An aspartate in a loop of the target, an HTH LytTR-type domain-containing protein from Cytophagales, gathers hydrogen bonds from a stretch of the starting nanobody's backbone. All structures and effects described here are computed from predicted interfaces, not measured.

Target sequence: MNHFSLSQHPGVHIGAHTRVQITEIVYCEGDRNYTHVHFVRRPKLTLSVTMRVLHERLGEQGFLRISRSAVVNLDYIAHYDSRQVILRNGLALPIARRRRKQVQSALESIF

Starting nanobody: QVQLQESGGGLVQPGGSLRLSCAASGTTKGLKAAGWYRQAPGKERELVASIGVLGTKIYAESVEGRFTISRDNVKNTLYLQMNSLKPEDTAMYYCRDEWRQSWGQGTQVTVSS

Folding the sequences together gives this model.
Amino acid sequence: MNHFSLSQHPGVHIGAHTRVQITEIVYCEGDRNYTHVHFVRRPKLTLSVTMRVLHERLGEQGFLRISRSAVVNLDYIAHYDSRQVILRNGLALPIARRRRKQVQSALESIF
Amino acid sequence: QVQLQESGGGLVQPGGSLRLSCAASGTTKGLKAAGWYRQAPGKERELVASIGVLGTKIYAESVEGRFTISRDNVKNTLYLQMNSLKPEDTAMYYCRDEWRQSWGQGTQVTVSS
Repeated sequence: MNHFSLSQHPGVHIGAHTRVQITEIVYCEGDRNYTHVHFVRRPKLTLSVTMRVLHERLGEQGFLRISRSAVVNLDYIAHYDSRQVILRNGLALPIARRRRKQVQSALESIF
Repeated sequence: QVQLQESGGGLVQPGGSLRLSCAASGTTKGLKAAGWYRQAPGKERELVASIGVLGTKIYAESVEGRFTISRDNVKNTLYLQMNSLKPEDTAMYYCRDEWRQSWGQGTQVTVSS
């Protein structure tokens, strides 16, 4: 049977010849000129690319920048308030003060 | 304001299957991020499976490959298909609307020979 109902994407190139499935990525964390990619079930990966470059590679429609140091996979947000997003695993990530209005607006269009 | 009603629990032998349903009412936007949790006697409530606003599913390691979460956005209903059930799956199972942080009242699943 070739009829899987799965819409499995072939993966996204995120740097250093690394491809991952978008569904594996929970959020990305910036650290100067490095970006840490946090996954559901495997160790974080550290890349020598900026958050901006990585966000562009991941595609902006599925990921939301909530601070200078954090880009979150929209599909992993469980809920949010004016100061933070709460992920489906319970982790809370702060929303930068200057981004709160635009993040709120973006999340209201989805939730 | 949202009301969650679980159903489908019961007594089943090891290796059997059950399908849990969670009907949501009192909402015009339906379920978005939602999940199934369980609590066994003497243990803390734990996540079993969740489904995100865009459809990505997460499973606890102990149930991966045996349980399947799904959501019907027309019926406003969340499902948990549980196959190859084991005695350690015995627990009260709760539906949660993650966005509204609302819980159902739970449905008991008991797996014993």

Numbering is sequential along each chain and follows no antibody scheme. The aspartate is target Asp75, and the backbone it meets runs from Val53 to Thr56 in the binder's CDR2. The same loop reaches target Tyr76, Arg88 and Phe111, while CDR3 lies against a target strand of Ala78, His79 and Tyr80. Each design edits the working design, the best binder so far, beginning with this nanobody.

## Design 1: I51F

Ile51 in CDR2 only grazes target Arg88. Replacing it with phenylalanine is predicted to be damaging, and no reliable pose emerges. The ring may disturb the base of the loop, though there are no contacts to confirm this.

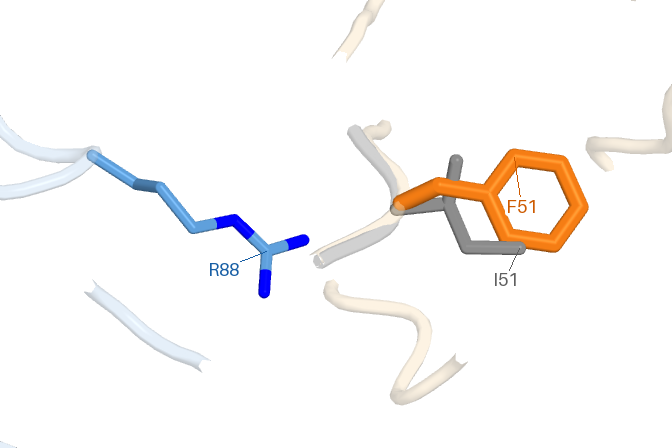
I51F beside target Arg88, with the old side chain in gray, the new one in orange and the target in blue. Here and below, any dashes link polar atoms that lie close in one sampled model; some don't hold up in repeat predictions, and the text doesn't count them.

## Design 2: S50G/G52N

In CDR2, Ser50 hydrogen-bonds to target Arg88 through both backbone and side chain, and Gly52 brushes target Asp75 and Arg88. The pair of edits is predicted to be damaging, leaving the binder's placement uncertain. Losing the hydroxyl, crowding the glycine's position, or both could be responsible.

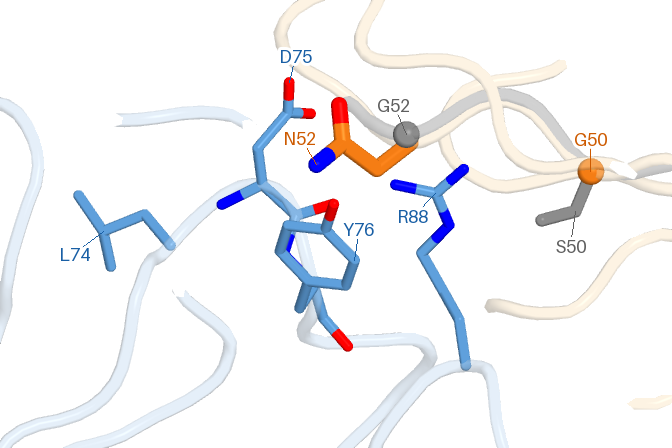
S50G/G52N laid onto the earlier pose, near target Asp75 and Arg88.

## Design 3: A33G/S50Y/K57V

Ala33 in CDR1 rests on target Ala78, while binder Ser50 bonds to target Arg88 and binder Lys57 skims it. These edits are predicted to be tolerated, with no real gain, so they are not kept.

The pose shifts. Tyr50 lies against Arg88 and hydrogen-bonds to the target Asp75 backbone, but Gly33 and Val57 make no lasting contact, and CDR3 loses some packing on the strand. Gains and losses may cancel.

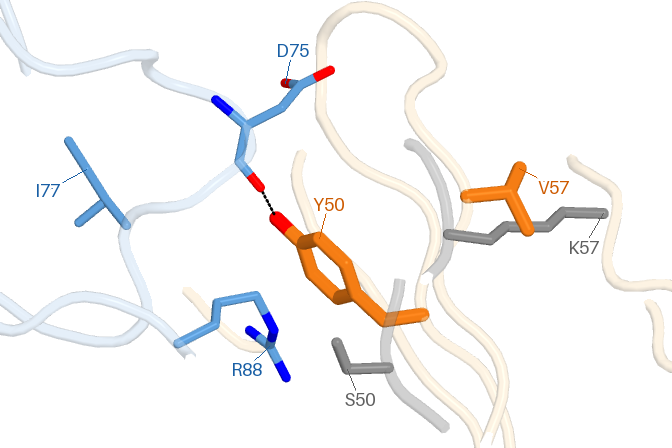
S50Y/K57V with target Asp75, Ile77 and Arg88.

## Design 4: Y59F

Tyr59 in CDR2 hydrogen-bonds to target Arg41 through its backbone. Removing its hydroxyl is predicted to be neutral. Phe59 makes the same bond, as expected of a contact that does not use the side chain, and the working design stays as it is.

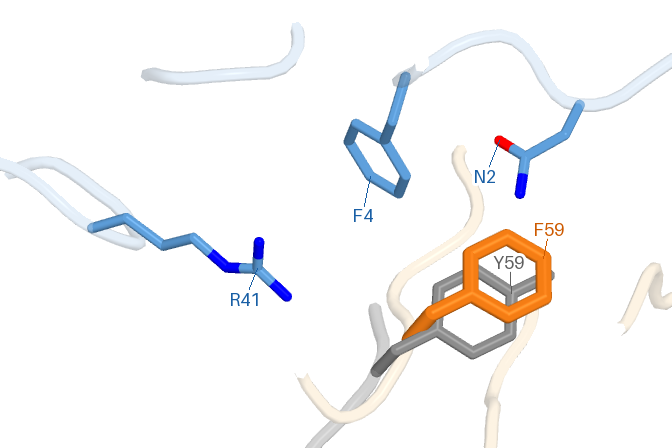
Y59F with target Asn2, Phe4 and Arg41.

## Design 5: I58Y/Q101Y

Ile58 in CDR2 sits against target Tyr76 and Arg88, and Gln101 in CDR3 touches and hydrogen-bonds to target His79. Tyrosine at both positions is predicted to be damaging. No dependable complex results, so although either ring may be too bulky, neither can be singled out.

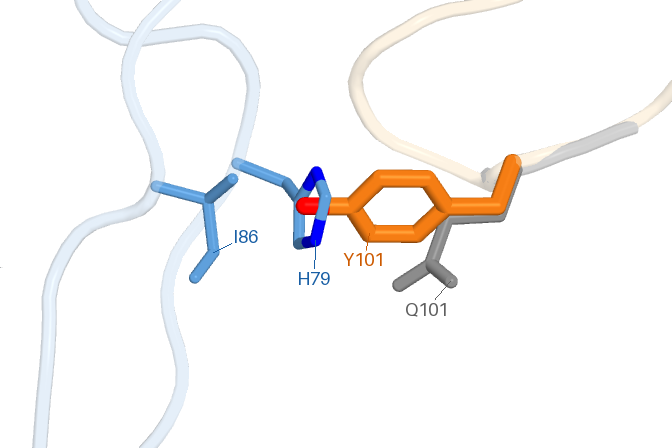
Q101Y laid onto the earlier pose, beside target His79 and Ile86.

## Design 6: G30A/A33T/V53A

In CDR1, Gly30 has no stable contact and Ala33 touches target Ala78. Binder Val53 meets target Ile110 and Phe111, and its backbone bonds to target Asp75. Together the edits are predicted to be strongly advantageous, and this becomes the working design.

Thr33 reaches target Arg88 as well as Ala78, while Ala30 still makes no lasting contact. Ala53 keeps Asp75 and Phe111 but gives up Ile110, and binder Tyr59 loses its bond to target Arg41. Fuller packing by threonine is a plausible reason, but this design cannot separate the edits.

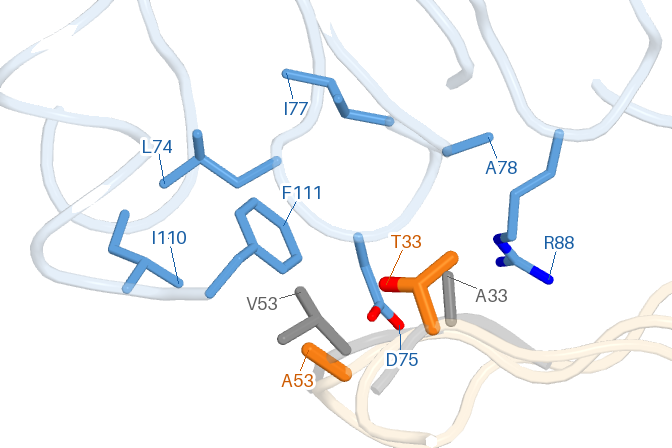
A33T/V53A among target Asp75, Ala78, Arg88, Ile110 and Phe111.

## Design 7: L54H

Leu54 in CDR2 leans on target Asp75 and bonds to it through the backbone. Histidine is predicted to be tolerated, making little difference. It reproduces both contacts, which probably explains the result, and the working design retains leucine.

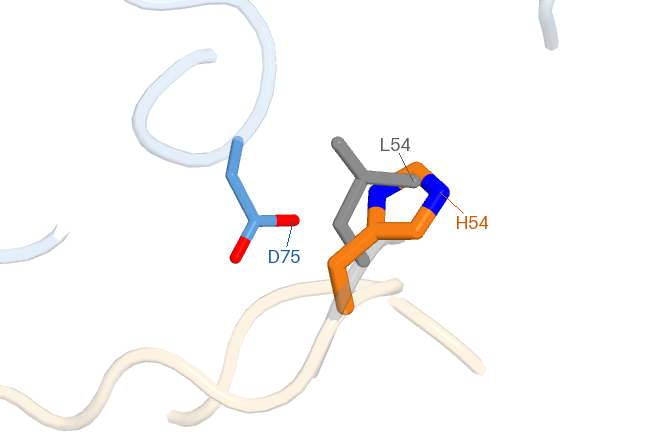
L54H beside target Asp75.

## Design 8: G52L/T56K

Binder Gly52 lightly touches target Asp75 and Arg88. Binder Thr56 hydrogen-bonds to both and lies against target Thr23 and Tyr76. The prediction for these edits is severely damaging, with no credible pose. Long side chains probably do not fit this close network, and lysine also removes the threonine hydroxyl.

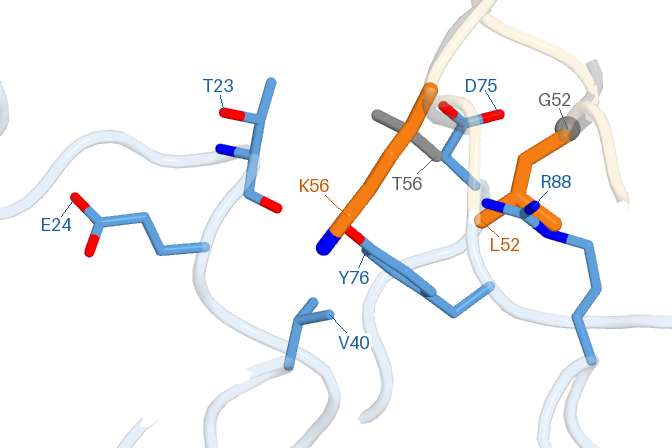
G52L/T56K laid onto the earlier pose, near target Thr23, Asp75, Tyr76 and Arg88.

## Design 9: T33L/G55S

Binder Thr33 contacts target Ala78 and Arg88, and the binder's Gly55 backbone bonds to target Asp75. This combination is predicted to be damaging.

Ser55 keeps that bond, while Leu33 trades Arg88 for target Phe111. Binder Lys29 gains contacts near the target's C-terminus, but Thr56 loses its backbone bond to Arg88 and CDR3 loses contacts with Ala78. The larger side chains may push the binder off these central contacts.

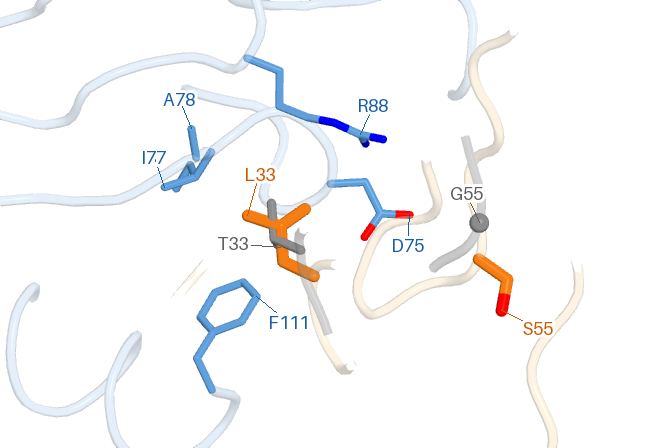
T33L/G55S with target Asp75, Ala78, Arg88 and Phe111.

## Design 10: I58L/E98K

Binder Ile58 rests on target Tyr76 and Arg88. Glu98 in CDR3 touches target Ala78 and bonds through its backbone to target His79. Editing both is predicted to be highly damaging.

Leu58 keeps the same partners, but Lys98 brings a positive charge close to Arg88, and binder Gln101 loses its bond to His79. Repulsion is the likelier cause, and new CDR1 contacts with target Glu108 and Phe111 do not make up for the loss.

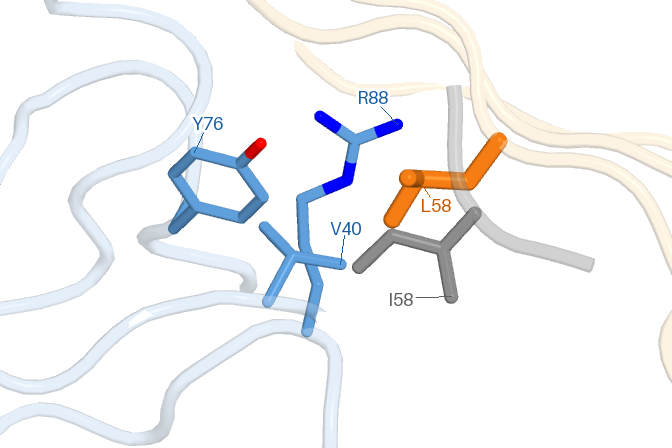
I58L with target Val40, Tyr76 and Arg88.

## Design 11: K29M/S50E/Q101N

Lys29 in CDR1 grazes target Glu108 and Phe111, while binder Ser50 and Gln101 bond to target Arg88 and His79, respectively. The set is predicted to be very damaging, and the pose is unresolved. Glutamate can pair with arginine, but it may be too long for the serine's place. The other edits could also contribute.

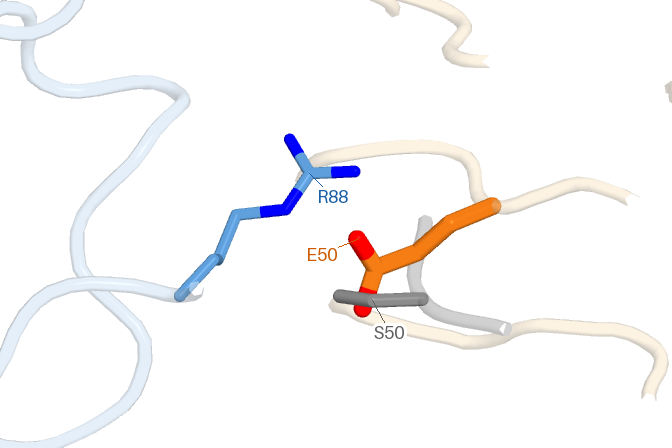
S50E beside target Arg88.

## Design 12: I51D/G52D

Binder Ile51 and Gly52 both skim target Arg88, and the glycine also borders target Asp75. Aspartates here are predicted to be severely damaging. Without a trustworthy pose the reason is a guess: the new charges may repel Asp75, or the loop may lose its shape.

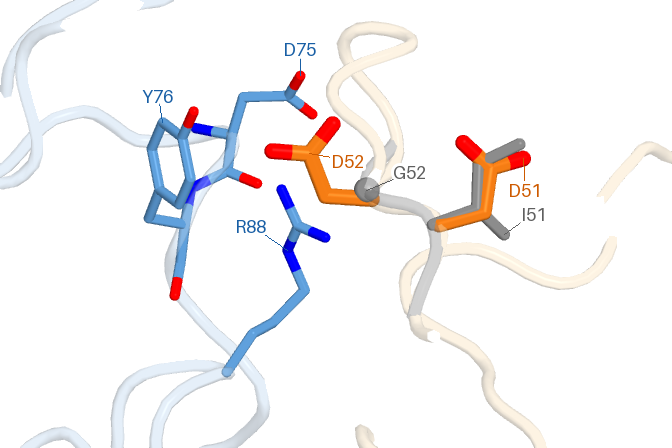
I51D/G52D laid onto the earlier pose, near target Asp75, Tyr76 and Arg88.

## Design 13: A53G/T56P

Binder Ala53 touches target Phe111 and bonds to target Asp75, while binder Thr56 links Asp75 with target Arg88. These edits are predicted to be strongly damaging, and the binder finds no settled position. Proline has neither a backbone NH nor a hydroxyl, so it probably breaks those links, and glycine may loosen the loop further.

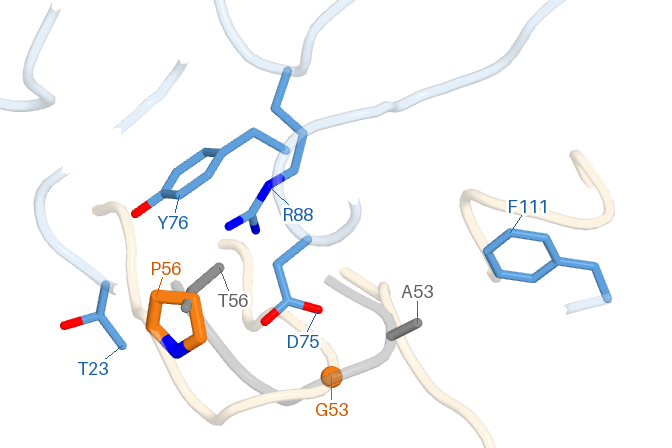
A53G/T56P with target Asp75, Tyr76, Arg88 and Phe111.

## Design 14: G52N

Binder Gly52, in faint contact with target Asp75 and Arg88, now changes alone. Asparagine is predicted to be highly damaging, with no reliable pose. A residue can therefore matter while touching little, perhaps because the loop needs glycine's backbone angles or has no room for a side chain.

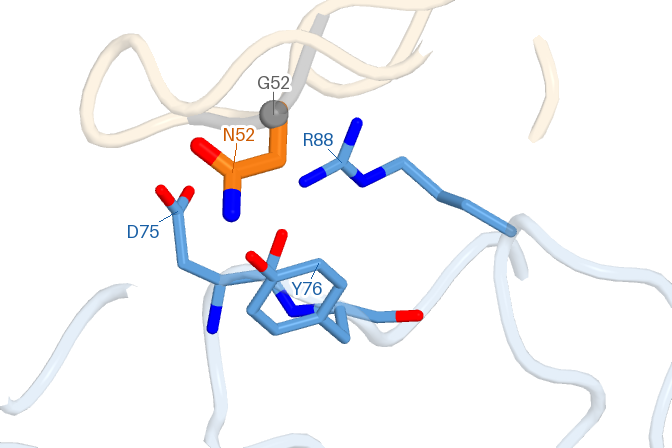
G52N laid onto the earlier pose, near target Asp75, Tyr76 and Arg88.

## Design 15: A53V

Binder Ala53, which meets target Phe111 and bonds to target Asp75, returns to valine. The reversal is predicted to be advantageous and enters the working design.

Val53 keeps both contacts and adds target Leu74, suggesting that it fills this hydrophobic patch better. Binder Lys29 and Thr33 gain bonds to the target backbone at Phe111 and Ile77, respectively. The gain in design 6 thus probably comes from G30A, A33T or both, which shows the value of testing grouped edits separately.

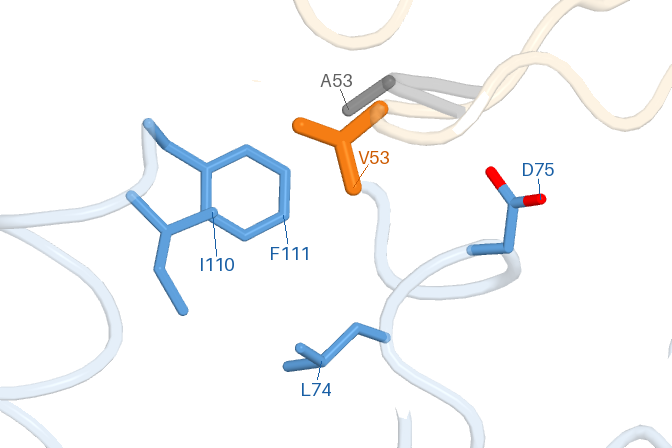
A53V among target Leu74, Asp75, Ile110 and Phe111.

## Design 16: L54I

Binder Leu54, lying against target Asp75, becomes its isomer isoleucine. The edit is predicted to be severely damaging.

Ile54 keeps the backbone bond to Asp75 and also reaches target Ile22 and Gly62, but the pose shifts and CDR1 loses bonds to the target backbone at Ile77, Ile110 and Phe111. Branching next to the backbone may reshape the loop enough to tilt the binder.

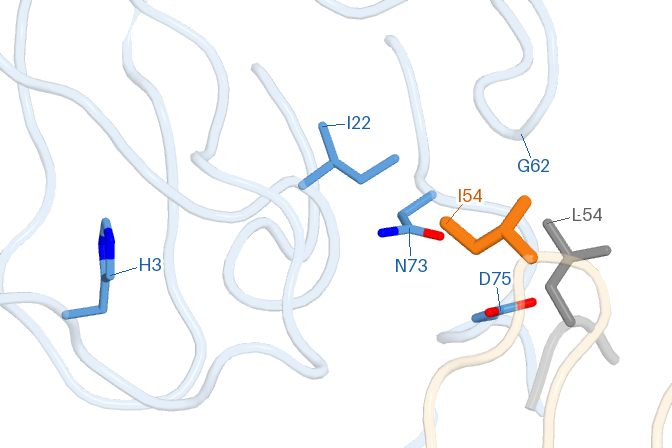
L54I with target Ile22, Gly62 and Asp75.

## Design 17: L54H/W99I

Binder Leu54 contacts target Asp75. Trp99 in CDR3 covers target His79, Tyr80, Leu107 and Phe111, and pairs backbone to backbone with target Ala78. The two edits are predicted to be advantageous, and both are carried forward.

His54 adds contact with target Leu74. Ile99 covers less but keeps Ala78 and Phe111, and its backbone bonds to His79. Binder Lys29 moves its bond from Phe111 to target Ser109, while binder Lys32 and Gln101 lose hydrogen bonds. A smaller residue 99 may let CDR3 settle against the strand. The neutral result for L54H in design 7 supports that reading, although position 53 differs there.

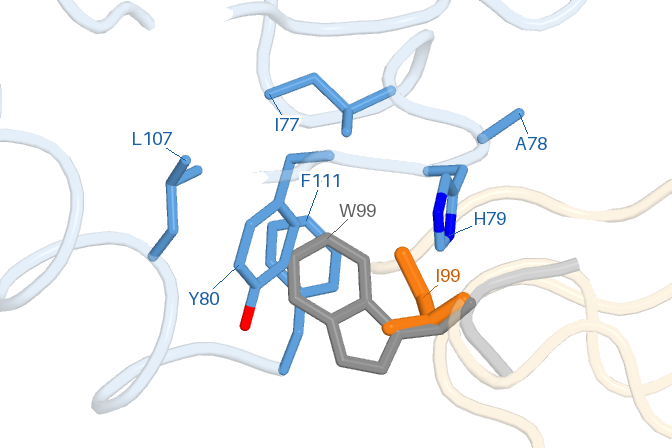
W99I with target Ala78, His79, Tyr80, Leu107 and Phe111.

## Design 18: G52I

Isoleucine replaces binder Gly52 at the edge of target Asp75 and Arg88. The predicted effect is very damaging, and no convincing complex forms. As with asparagine, leucine and aspartate, the side chain probably conflicts with the loop's shape or the space available.

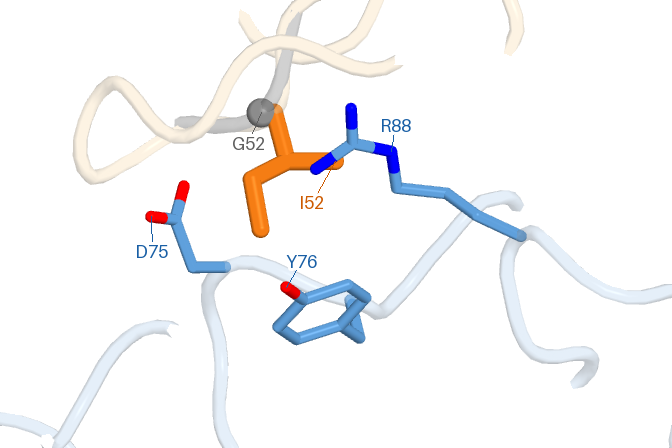
G52I laid onto the earlier pose, near target Asp75, Tyr76 and Arg88.

## Design 19: S50Y/Q101T

Binder Ser50 hydrogen-bonds to target Arg88, and binder Gln101 rests on target His79. This pair is predicted to be strongly damaging.

Tyr50 exchanges those bonds for packing on Arg88 and a bond to the target Asp75 backbone. Thr101 loses touch with the target, and binder Thr33 and His54 give up contacts too. Since S50Y is tolerated alongside Gly33 in design 3, the ring may crowd Thr33 here, though Q101T could share the blame.

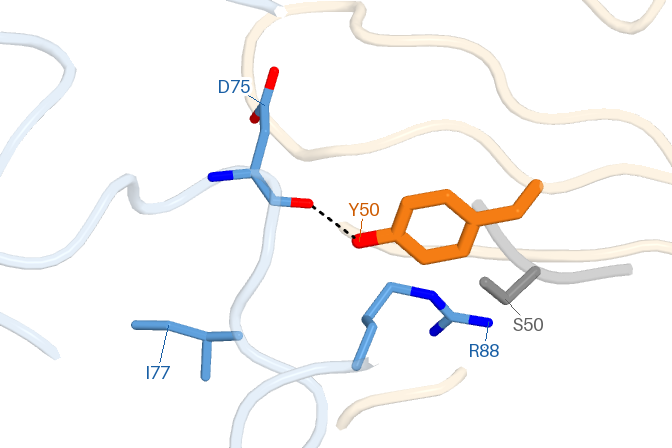
S50Y with target Asp75, Ile77 and Arg88.

## What the predictions favor

The best overall is design 17, which carries G30A/A33T/L54H/W99I. It has a confidently modelled interface and is predicted to be far better than the start.

Final sequence: QVQLQESGGGLVQPGGSLRLSCAASGTTKALKTAGWYRQAPGKERELVASIGVHGTKIYAESVEGRFTISRDNVKNTLYLQMNSLKPEDTAMYYCRDEIRQSWGQGTQVTVSS

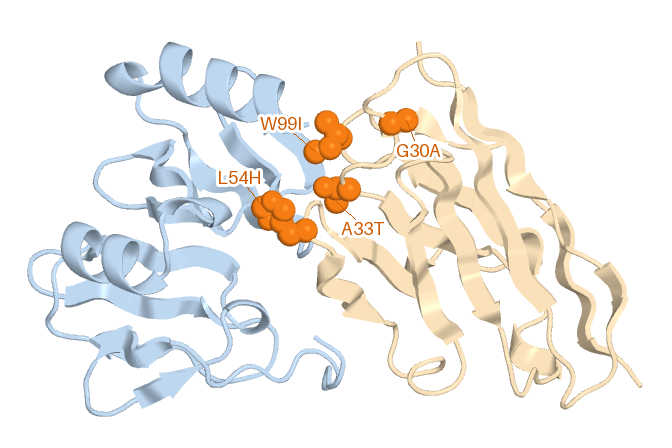
The final complex, with the target in pale blue, the binder in pale orange and the side chains that differ from the start as orange spheres.

The predictions favor a CDR2 that presents the backbone of residues 53 to 56 to target Asp75, with the small hydroxyl residues Ser50 and Thr56 bonding to target Arg88 and Ile58 resting on target Tyr76. Binder position 52 is best left as glycine, and position 54 accepts leucine or histidine.

Around this core, they favor side chains of moderate size: threonine at binder position 33 beside target Ile77 and Arg88, valine at 53 against target Leu74 and Phe111, and isoleucine at 99, whose backbone pairs with the target strand. Binder Lys29 and Lys32 line target Phe111, and Glu98 and Gln101 lie along the strand.

They disfavor isoleucine at binder position 54, phenylalanine at 51 and, less certainly, a positive charge at 98 or the replacement of Thr56. Added contacts at the rim appear not to pay when they cost the hydrogen bonds that position the binder.